Mutating a nanobody against a Legionella D-lyxose ketol-isomerase

A phenylalanine on a short helix near the target's N terminus touched all three binding loops of the starting nanobody. The target was D-lyxose ketol-isomerase from Legionella, possibly a single domain of it. All structures and effects on binding described here were computed, not measured.

Target sequence: MDDSSFREIIAKDEDFLIFKLNIDKDTNLPNHKPKGQTTIIPIRGKGYLTKNGDKIEIKPGTAIGLTPNDTHCLVTETSLEVLVVEIL

Starting nanobody: QVQLVESGGGLVQAGGSLRLSCAASGSIYWIYIMGWYRQAPGKQRELVAAINSGGRTEYADSVKGRFTISRDNAKNTVYLQMNSLKPGDTAVYYCNLRLFIGPDSEDYWGQGTQVTVSS

This is the structural model for those sequences.
């Protein structure tokens, strides 16, 4: 199994990575910290993200910024498609 | 760093069942593939089953319909339910975690757990 079944690289260079990610419904991802500045931009679906204990809705029209100091977890309520921008 | 701890192996008669567990701890990122490989004496390590963070699964043809991989994301734990076991399933079973971090990936392996199926 490779990551092409759930992650599509859109653009990358030495400084950034932009990809689309498909996450199945009812997925719970545990608390962790991103390696660098990360922005999550939902395209389709819904769920929520807990950021440093605060619950943030994930749906089209939102954008969530995360730094390496942000502990977060993600819960999907439907299948979720997101665009992710990572500064490397 | 990530550590993987397998459990649930043992000796079972053909036709029996076992459930393997693999608990992951440490710095785990949300983009991963986690699963089970096995290695019998004199053979190469082969994929048994895997599940990604999106919930998609993959199985070796030899175990389809008999083995089921599942996960508990709150505990960072995957399970392999092994039914209708055959002597040919005898092997050391290894947990694997592949993390996708930026453009790179990192692989982690457990120590392995022995599964022995007697006729």
């Amino acid at each position: 199994m490779d990551d092409s079944s759930f992650r599509e690289i859109i653009a990358k260079d030495e400084d950034f990575l932009i990809f689309k990610l498909n996450i199945d419904k009812d997925t719970n991802l545990p608390n962790h910290k991103p390696k660098g500045q990360t922005t999550i931009i939902p395209i389709r679906g819904k769920g929520y993200l807990t950021k440093n204990g605060d619950k943030i809705e994930i749906k089209p029209g939102t954008a969530i910024g995360l730094t390496p100091n942000d502990t977060h977890c993600l819960v999907t309520e439907t299948s979720l498609e997101v665009l992710v921008v990572e500064i490397l | 760093q990530v550590q993987l701890v397998e459990s649930g192996g043992g000796l079972v008669q053909a036709g029996g069942s076992l459930r393997l567990s693999c608990a992951a701890s440490g710095s785990i990122y949300w983009i991963y593939i986690m699963g089970w490989y096995r290695q019998a004496p004199g053979k190469q390590r082969e994929l048994v089953a895997a599940i990604n963070s999106g919930g998609r699964t993959e199985y070796a043809d030899s175990v389809k319909g008999r083995f089921t991989i599942s996960r508990d994301n709150a505990k960072n734990t995957v399970y392999l339910q092994m039914n209708s076991l055959k002597p040919g399933d005898t092997a050391v079973y290894y947990c694997n975690l592949r993390l996708f971090i930026g453009p790179d990936s990192e692989d982690y392996w457990g120590q392995g757990t022995q599964v022995t199926v007697s006729s």

Residues are numbered sequentially along each chain, not by an antibody scheme. The phenylalanine, target F6, met binder I31 and I33 in CDR1, N52 in CDR2 and F100 in CDR3. Nearby, binder W30 lay among the target's hydrophobic L21, I23, L29, I40 and L74. Each variant was made from, and compared with, the best design so far, called the incumbent.

R56D, in CDR2, was predicted to bind more tightly and became the incumbent. The arginine had only grazed target M1 and S5, and the aspartate grazed these and F6. Framework N73 gained a hydrogen bond to target T27, so the benefit may have been indirect.

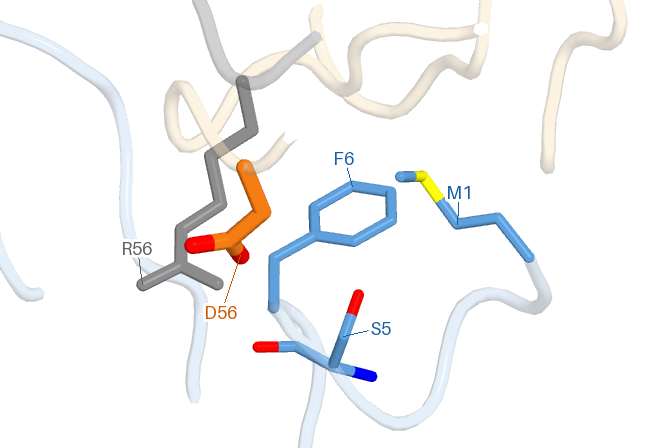
R56D near target M1, S5 and F6, with the old side chain gray, the new one orange and target residues blue. Each close-up shows one of several predicted models, with close polar atoms joined by dashes; some don't hold up in repeat predictions, and the text doesn't count them.

I51W with G54R, both in CDR2, was predicted to bind more weakly. Position 51 stayed marginal to the interface. Where glycine had brushed the target, arginine rested against F6 and N22 and hydrogen-bonded to the S5 backbone, but binder N73 lost its bond to target T27. New contacts did not guarantee a net gain.

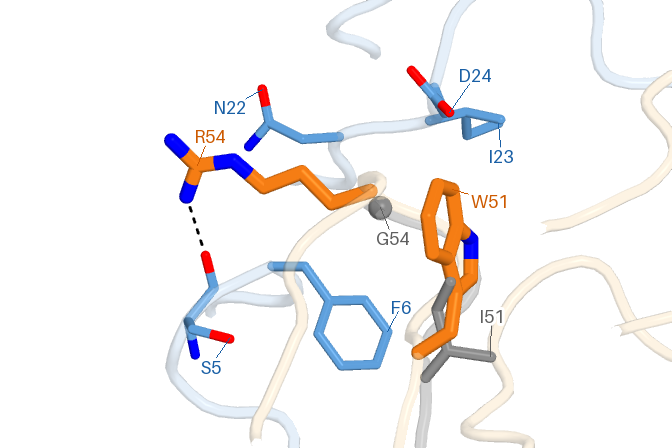
G54R and I51W with target S5, F6, N22, I23 and D24.

Combining I31E in CDR1 with A50D in CDR2 made predicted binding far weaker, and no reliable pose emerged. I31 had contacted target F6, R7, F19 and L21, while A50 lay just within reach of M1. Burying carboxylates in these largely nonpolar surroundings was probably costly, though neither mutation was tested alone.

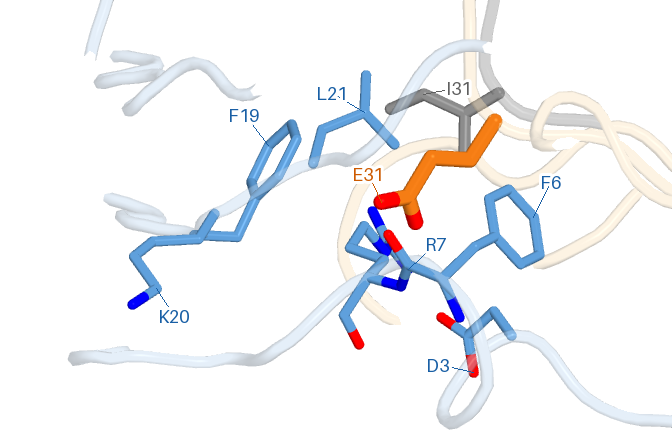
I31E laid onto the earlier design's pose, near target F6, R7, F19 and L21.

G55K, in CDR2, was predicted to bind more weakly. The glycine had skimmed target D24, which might seem a natural partner for lysine, but the variant could not be placed with confidence. The loop may have needed glycine's backbone freedom.

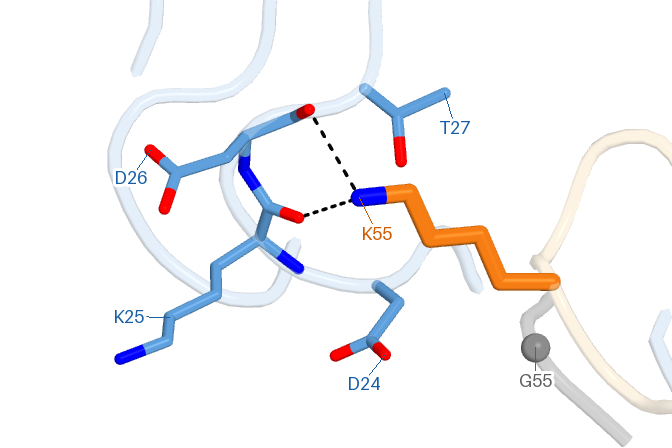
G55K beside target D24, K25, D26 and T27.

For the CDR2 pair N52W and G54R, predicted binding was far weaker. N52 had fitted against target M1 and F6 and hydrogen-bonded to S5, with G54 close by. The pose became uncertain, perhaps because two bulky side chains crowded a closely fitting loop.

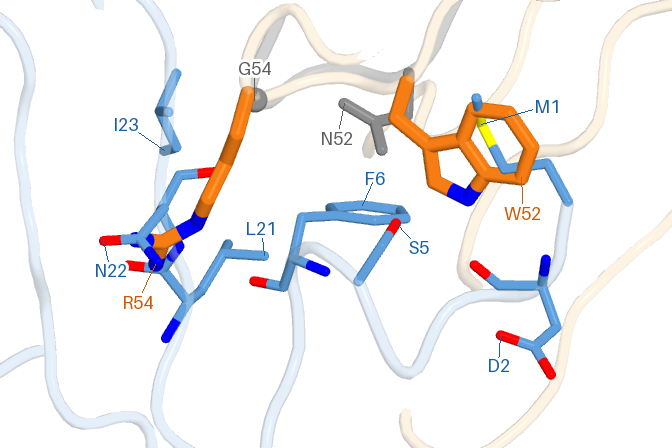
N52W and G54R laid onto the earlier design's pose, near target M1, S5, F6 and N22.

I33F, in CDR1, was predicted to bind far more weakly and gave no dependable pose. Isoleucine had nestled against target M1, D2 and F6. Phenylalanine is also hydrophobic, so the likely problem was the size and shape of its ring.

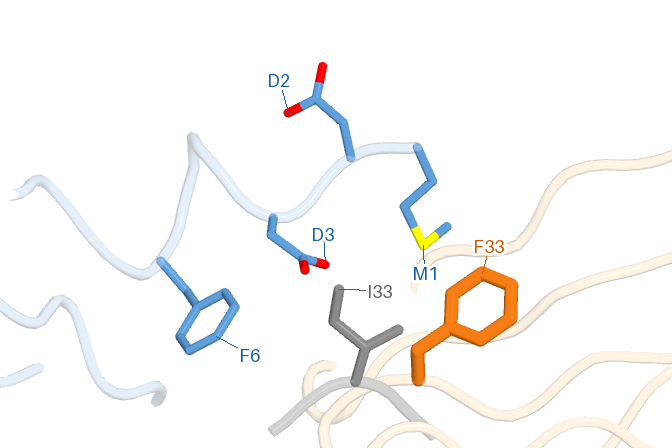
I33F with target M1, D2, D3 and F6.

Together, A50I and G55Y in CDR2 greatly weakened predicted binding. The original residues had made only glancing contact, with target M1 and D24 respectively. Enlarging both left the placement unresolved, a hint that light contact need not mean spare room.

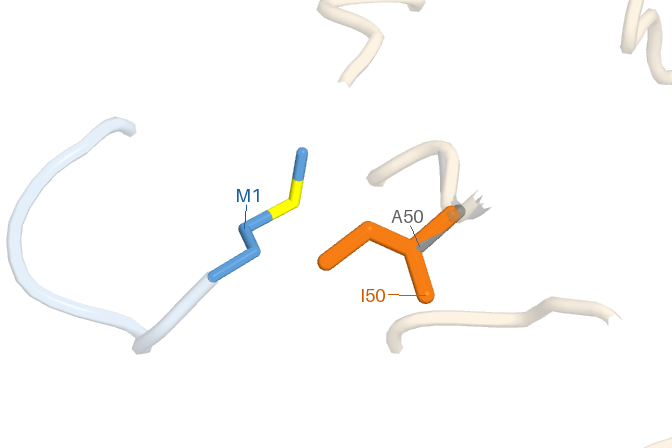
A50I laid onto the earlier design's pose, beside target M1.

With Y29M in CDR1, the nanobody was predicted to bind far more weakly. Tyrosine had leaned on target H32, and the methionine variant had no trustworthy pose. A flexible chain probably substituted poorly for a flat ring against the histidine.

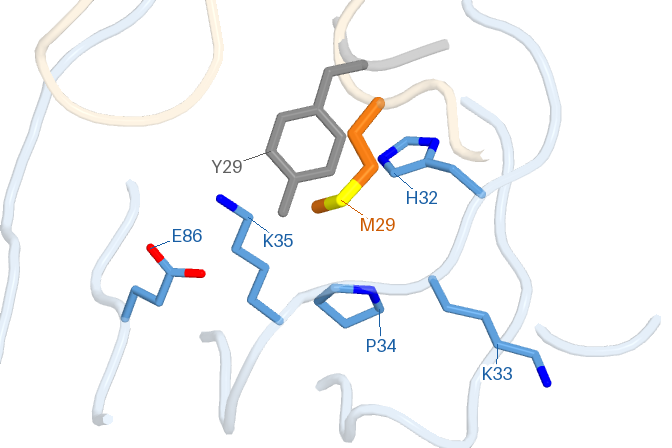
Y29M near target H32, K33, P34, K35 and E86.

I31F, in CDR1, was predicted to bind more weakly, with its placement in doubt. The isoleucine's neighbors included target F6 and F19, which might appear to invite another aromatic, but the space between these, R7 and L21 may have been too small.

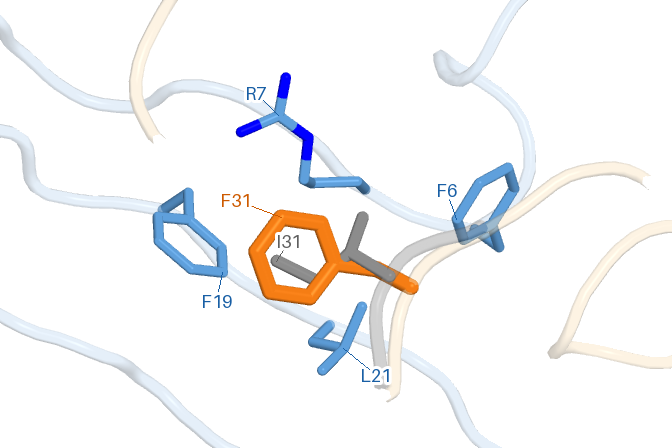
I31F among target F6, R7, F19 and L21.

I31N in CDR1 with I101E in CDR3 was predicted to bind more tightly, and both were carried forward. The compact, uncharged asparagine kept contact with target F6 and R7 but gave up F19 and L21. At 101, isoleucine had simply lain against target K35, whereas glutamate also contacted H32 and hydrogen-bonded to it and to the K35 backbone.

An acid plausibly suited that histidine and lysine patch, although the credit could not be divided. Elsewhere, binder G54 gained a backbone hydrogen bond with target N22 and Y29 reached target H72, while binder N52 and N73 lost hydrogen bonds.

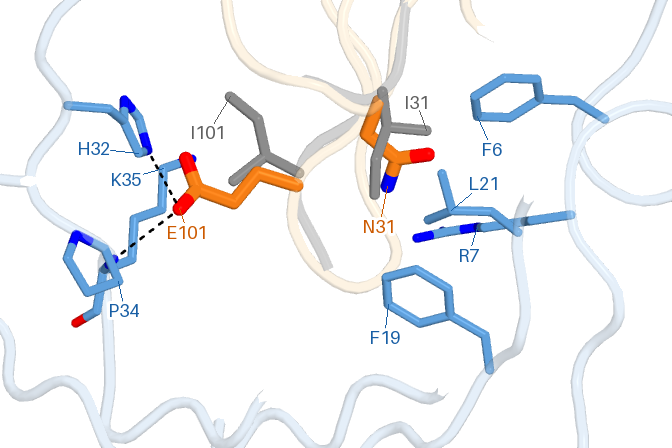
I31N and I101E with target F6, R7, F19, L21, H32, P34 and K35.

I33Y, in CDR1, weakened predicted binding. Tyrosine touched target M1 and F6 just as isoleucine had, but binder N73 lost a hydrogen bond to target D24. As with phenylalanine, the ring may have been too bulky, here nudging the nanobody out of position.

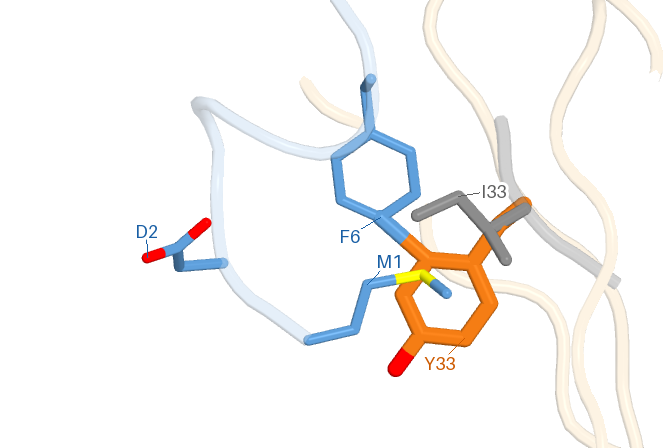
I33Y beside target M1, D2 and F6.

G54D in CDR2 plus R98F in CDR3 was predicted to bind far more weakly, and no convincing complex formed. G54 had paired its backbone with target N22, and R98 had only brushed M1. Disturbed backbone pairing was one possible cause, but the two effects were inseparable.

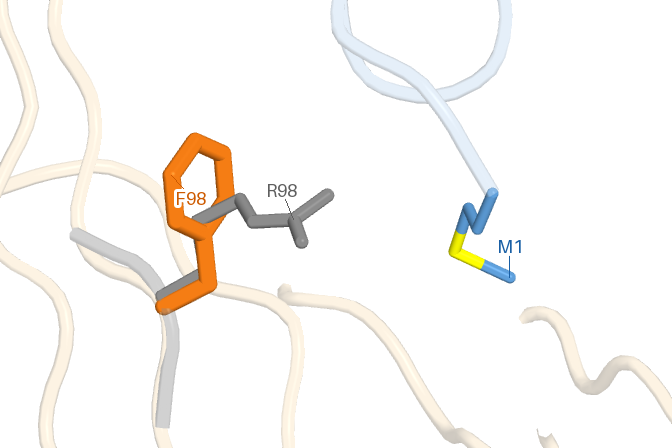
R98F laid onto the earlier design's pose, next to target M1.

S53F and G55I, in CDR2, together gave weaker predicted binding. Phenylalanine kept serine's backbone bond with target D24 and added contact with I23 and L29, while position 55 still just skimmed D24. Despite some gains elsewhere, binder G54 lost its bond with target N22, W30 lost target I23 and Y29 lost target H72. The added bulk seemed to displace existing interactions.

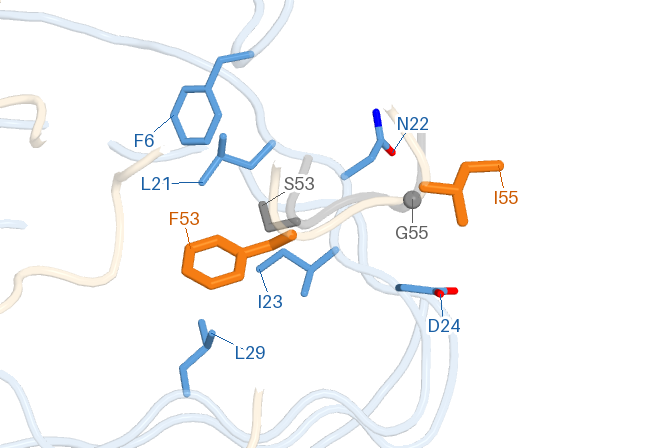
S53F and G55I near target N22, I23, D24 and L29.

Pairing Y29L in CDR1 with G54V in CDR2 was predicted to weaken binding greatly, and left the pose uncertain. The variant removed both the ring against target H32 and H72 and the glycine bonded to N22. Either loss could have been responsible.

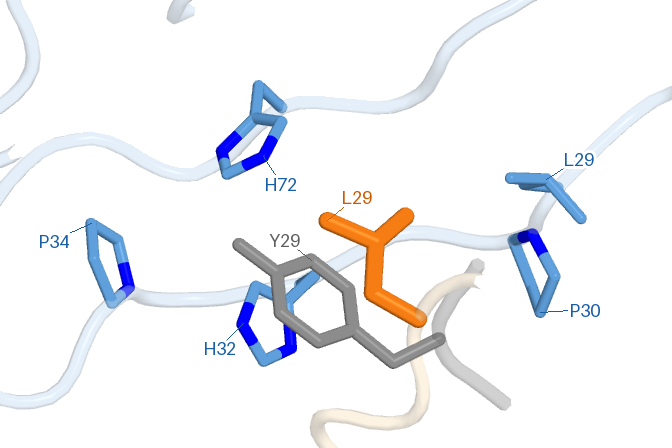
Y29L with target L29, P30, H32, P34 and H72.

Y32K in CDR1 with P103A in CDR3 was predicted to bind far more weakly. Lysine grazed target F6 and L29 as tyrosine had, and alanine grazed K12 and L17 as well as proline's neighbor, L88. Binder N73 lost its bond to target D24, but these modest changes did not explain so large a drop.

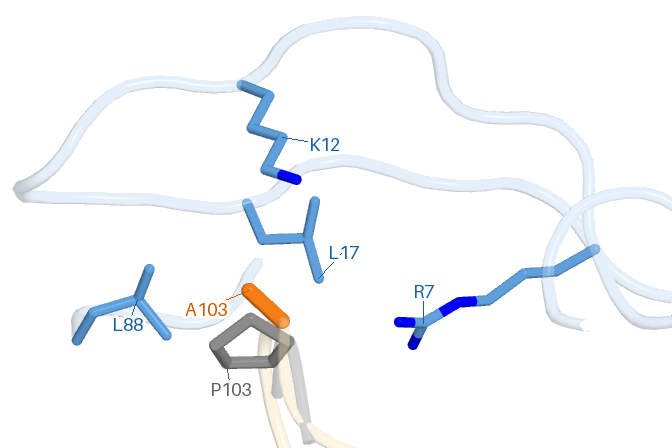
P103A near target R7, K12, L17 and L88.

P103R, in CDR3, was predicted to bind more tightly and took over as incumbent. Proline had scarcely reached target L88, whereas arginine lay against it and hydrogen-bonded to the E14 backbone. Its length probably helped, offering a nonpolar stem to the leucine and a polar tip to the backbone beyond.

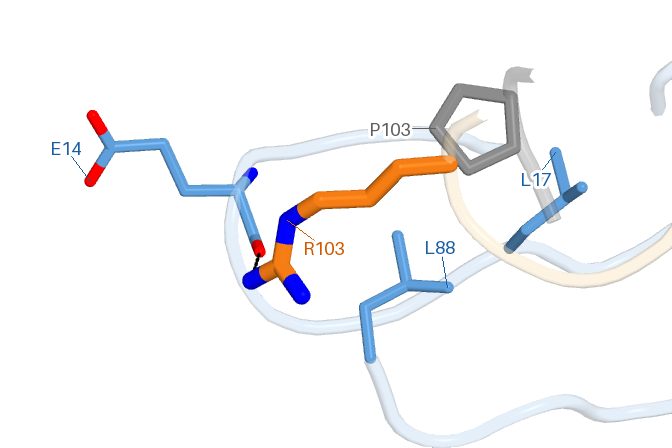
P103R with target E14, L17 and L88.

E58K in CDR2 with L99S in CDR3 was predicted to bind far more tightly, and both were kept. Glutamate had contacted target M1 and hydrogen-bonded to its backbone, yet lysine merely brushed F6. Neither residue at 99 touched the target consistently, so local contacts did not explain the gain.

CDR1 shifted, however. Binder S27 gained a hydrogen bond to target H32, I28 moved from target P30 to L29, and Y29 traded target H72 for a hydrogen bond to E86. Either mutation, or both, may have let the nanobody settle differently.

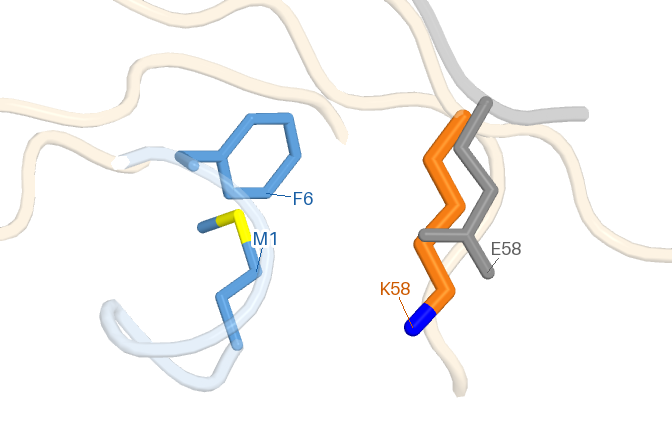
E58K near target M1 and F6.

The best design overall carried I31N, R56D, E58K, L99S, I101E and P103R. It had a confidently modelled interface and was predicted to bind far more tightly than the starting nanobody.

Final nanobody: QVQLVESGGGLVQAGGSLRLSCAASGSIYWNYIMGWYRQAPGKQRELVAAINSGGDTKYADSVKGRFTISRDNAKNTVYLQMNSLKPGDTAVYYCNLRSFEGRDSEDYWGQGTQVTVSS

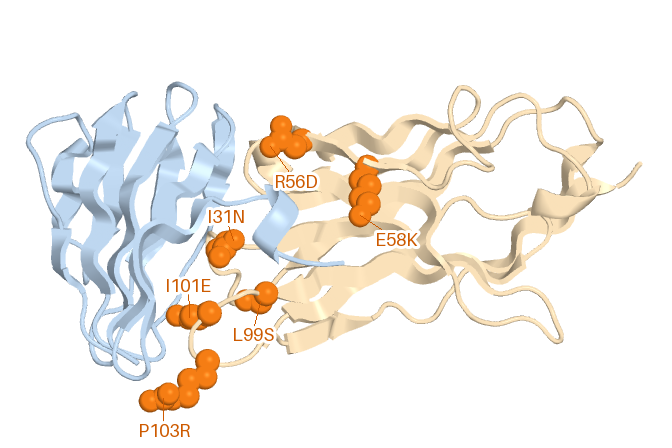
The whole final complex, with the target pale blue, the binder pale orange and side chains that differ from the start as orange spheres.

The predictions favored a large hydrophobic anchor surrounded by compact residues. Binder W30, never mutated, ended in a pocket that included target L21, I23, I40, L66, L74 and V84. Near target M1, F6 and F19, the preferred binder residues were isoleucine at 33 and a modest, uncharged side chain at 31. Binder S53 and G54 paired their backbones with target D24 and N22, and framework R71 formed a salt bridge with D24.

At the polar rim, the favored design offered tyrosine at 29 to target H32 and E86, glutamate at 101 to H32 and K35, and arginine at 103 to E14 and L88. It also had aspartate at 56 and the K58 and S99 pair, whose benefits were harder to trace.

The predictions argued against aromatic rings at binder 31 or 33 and against replacing Y29 with an aliphatic residue. Every variant that enlarged A50, N52, G54 or G55 was also predicted to bind more weakly, although only G55 was tested alone.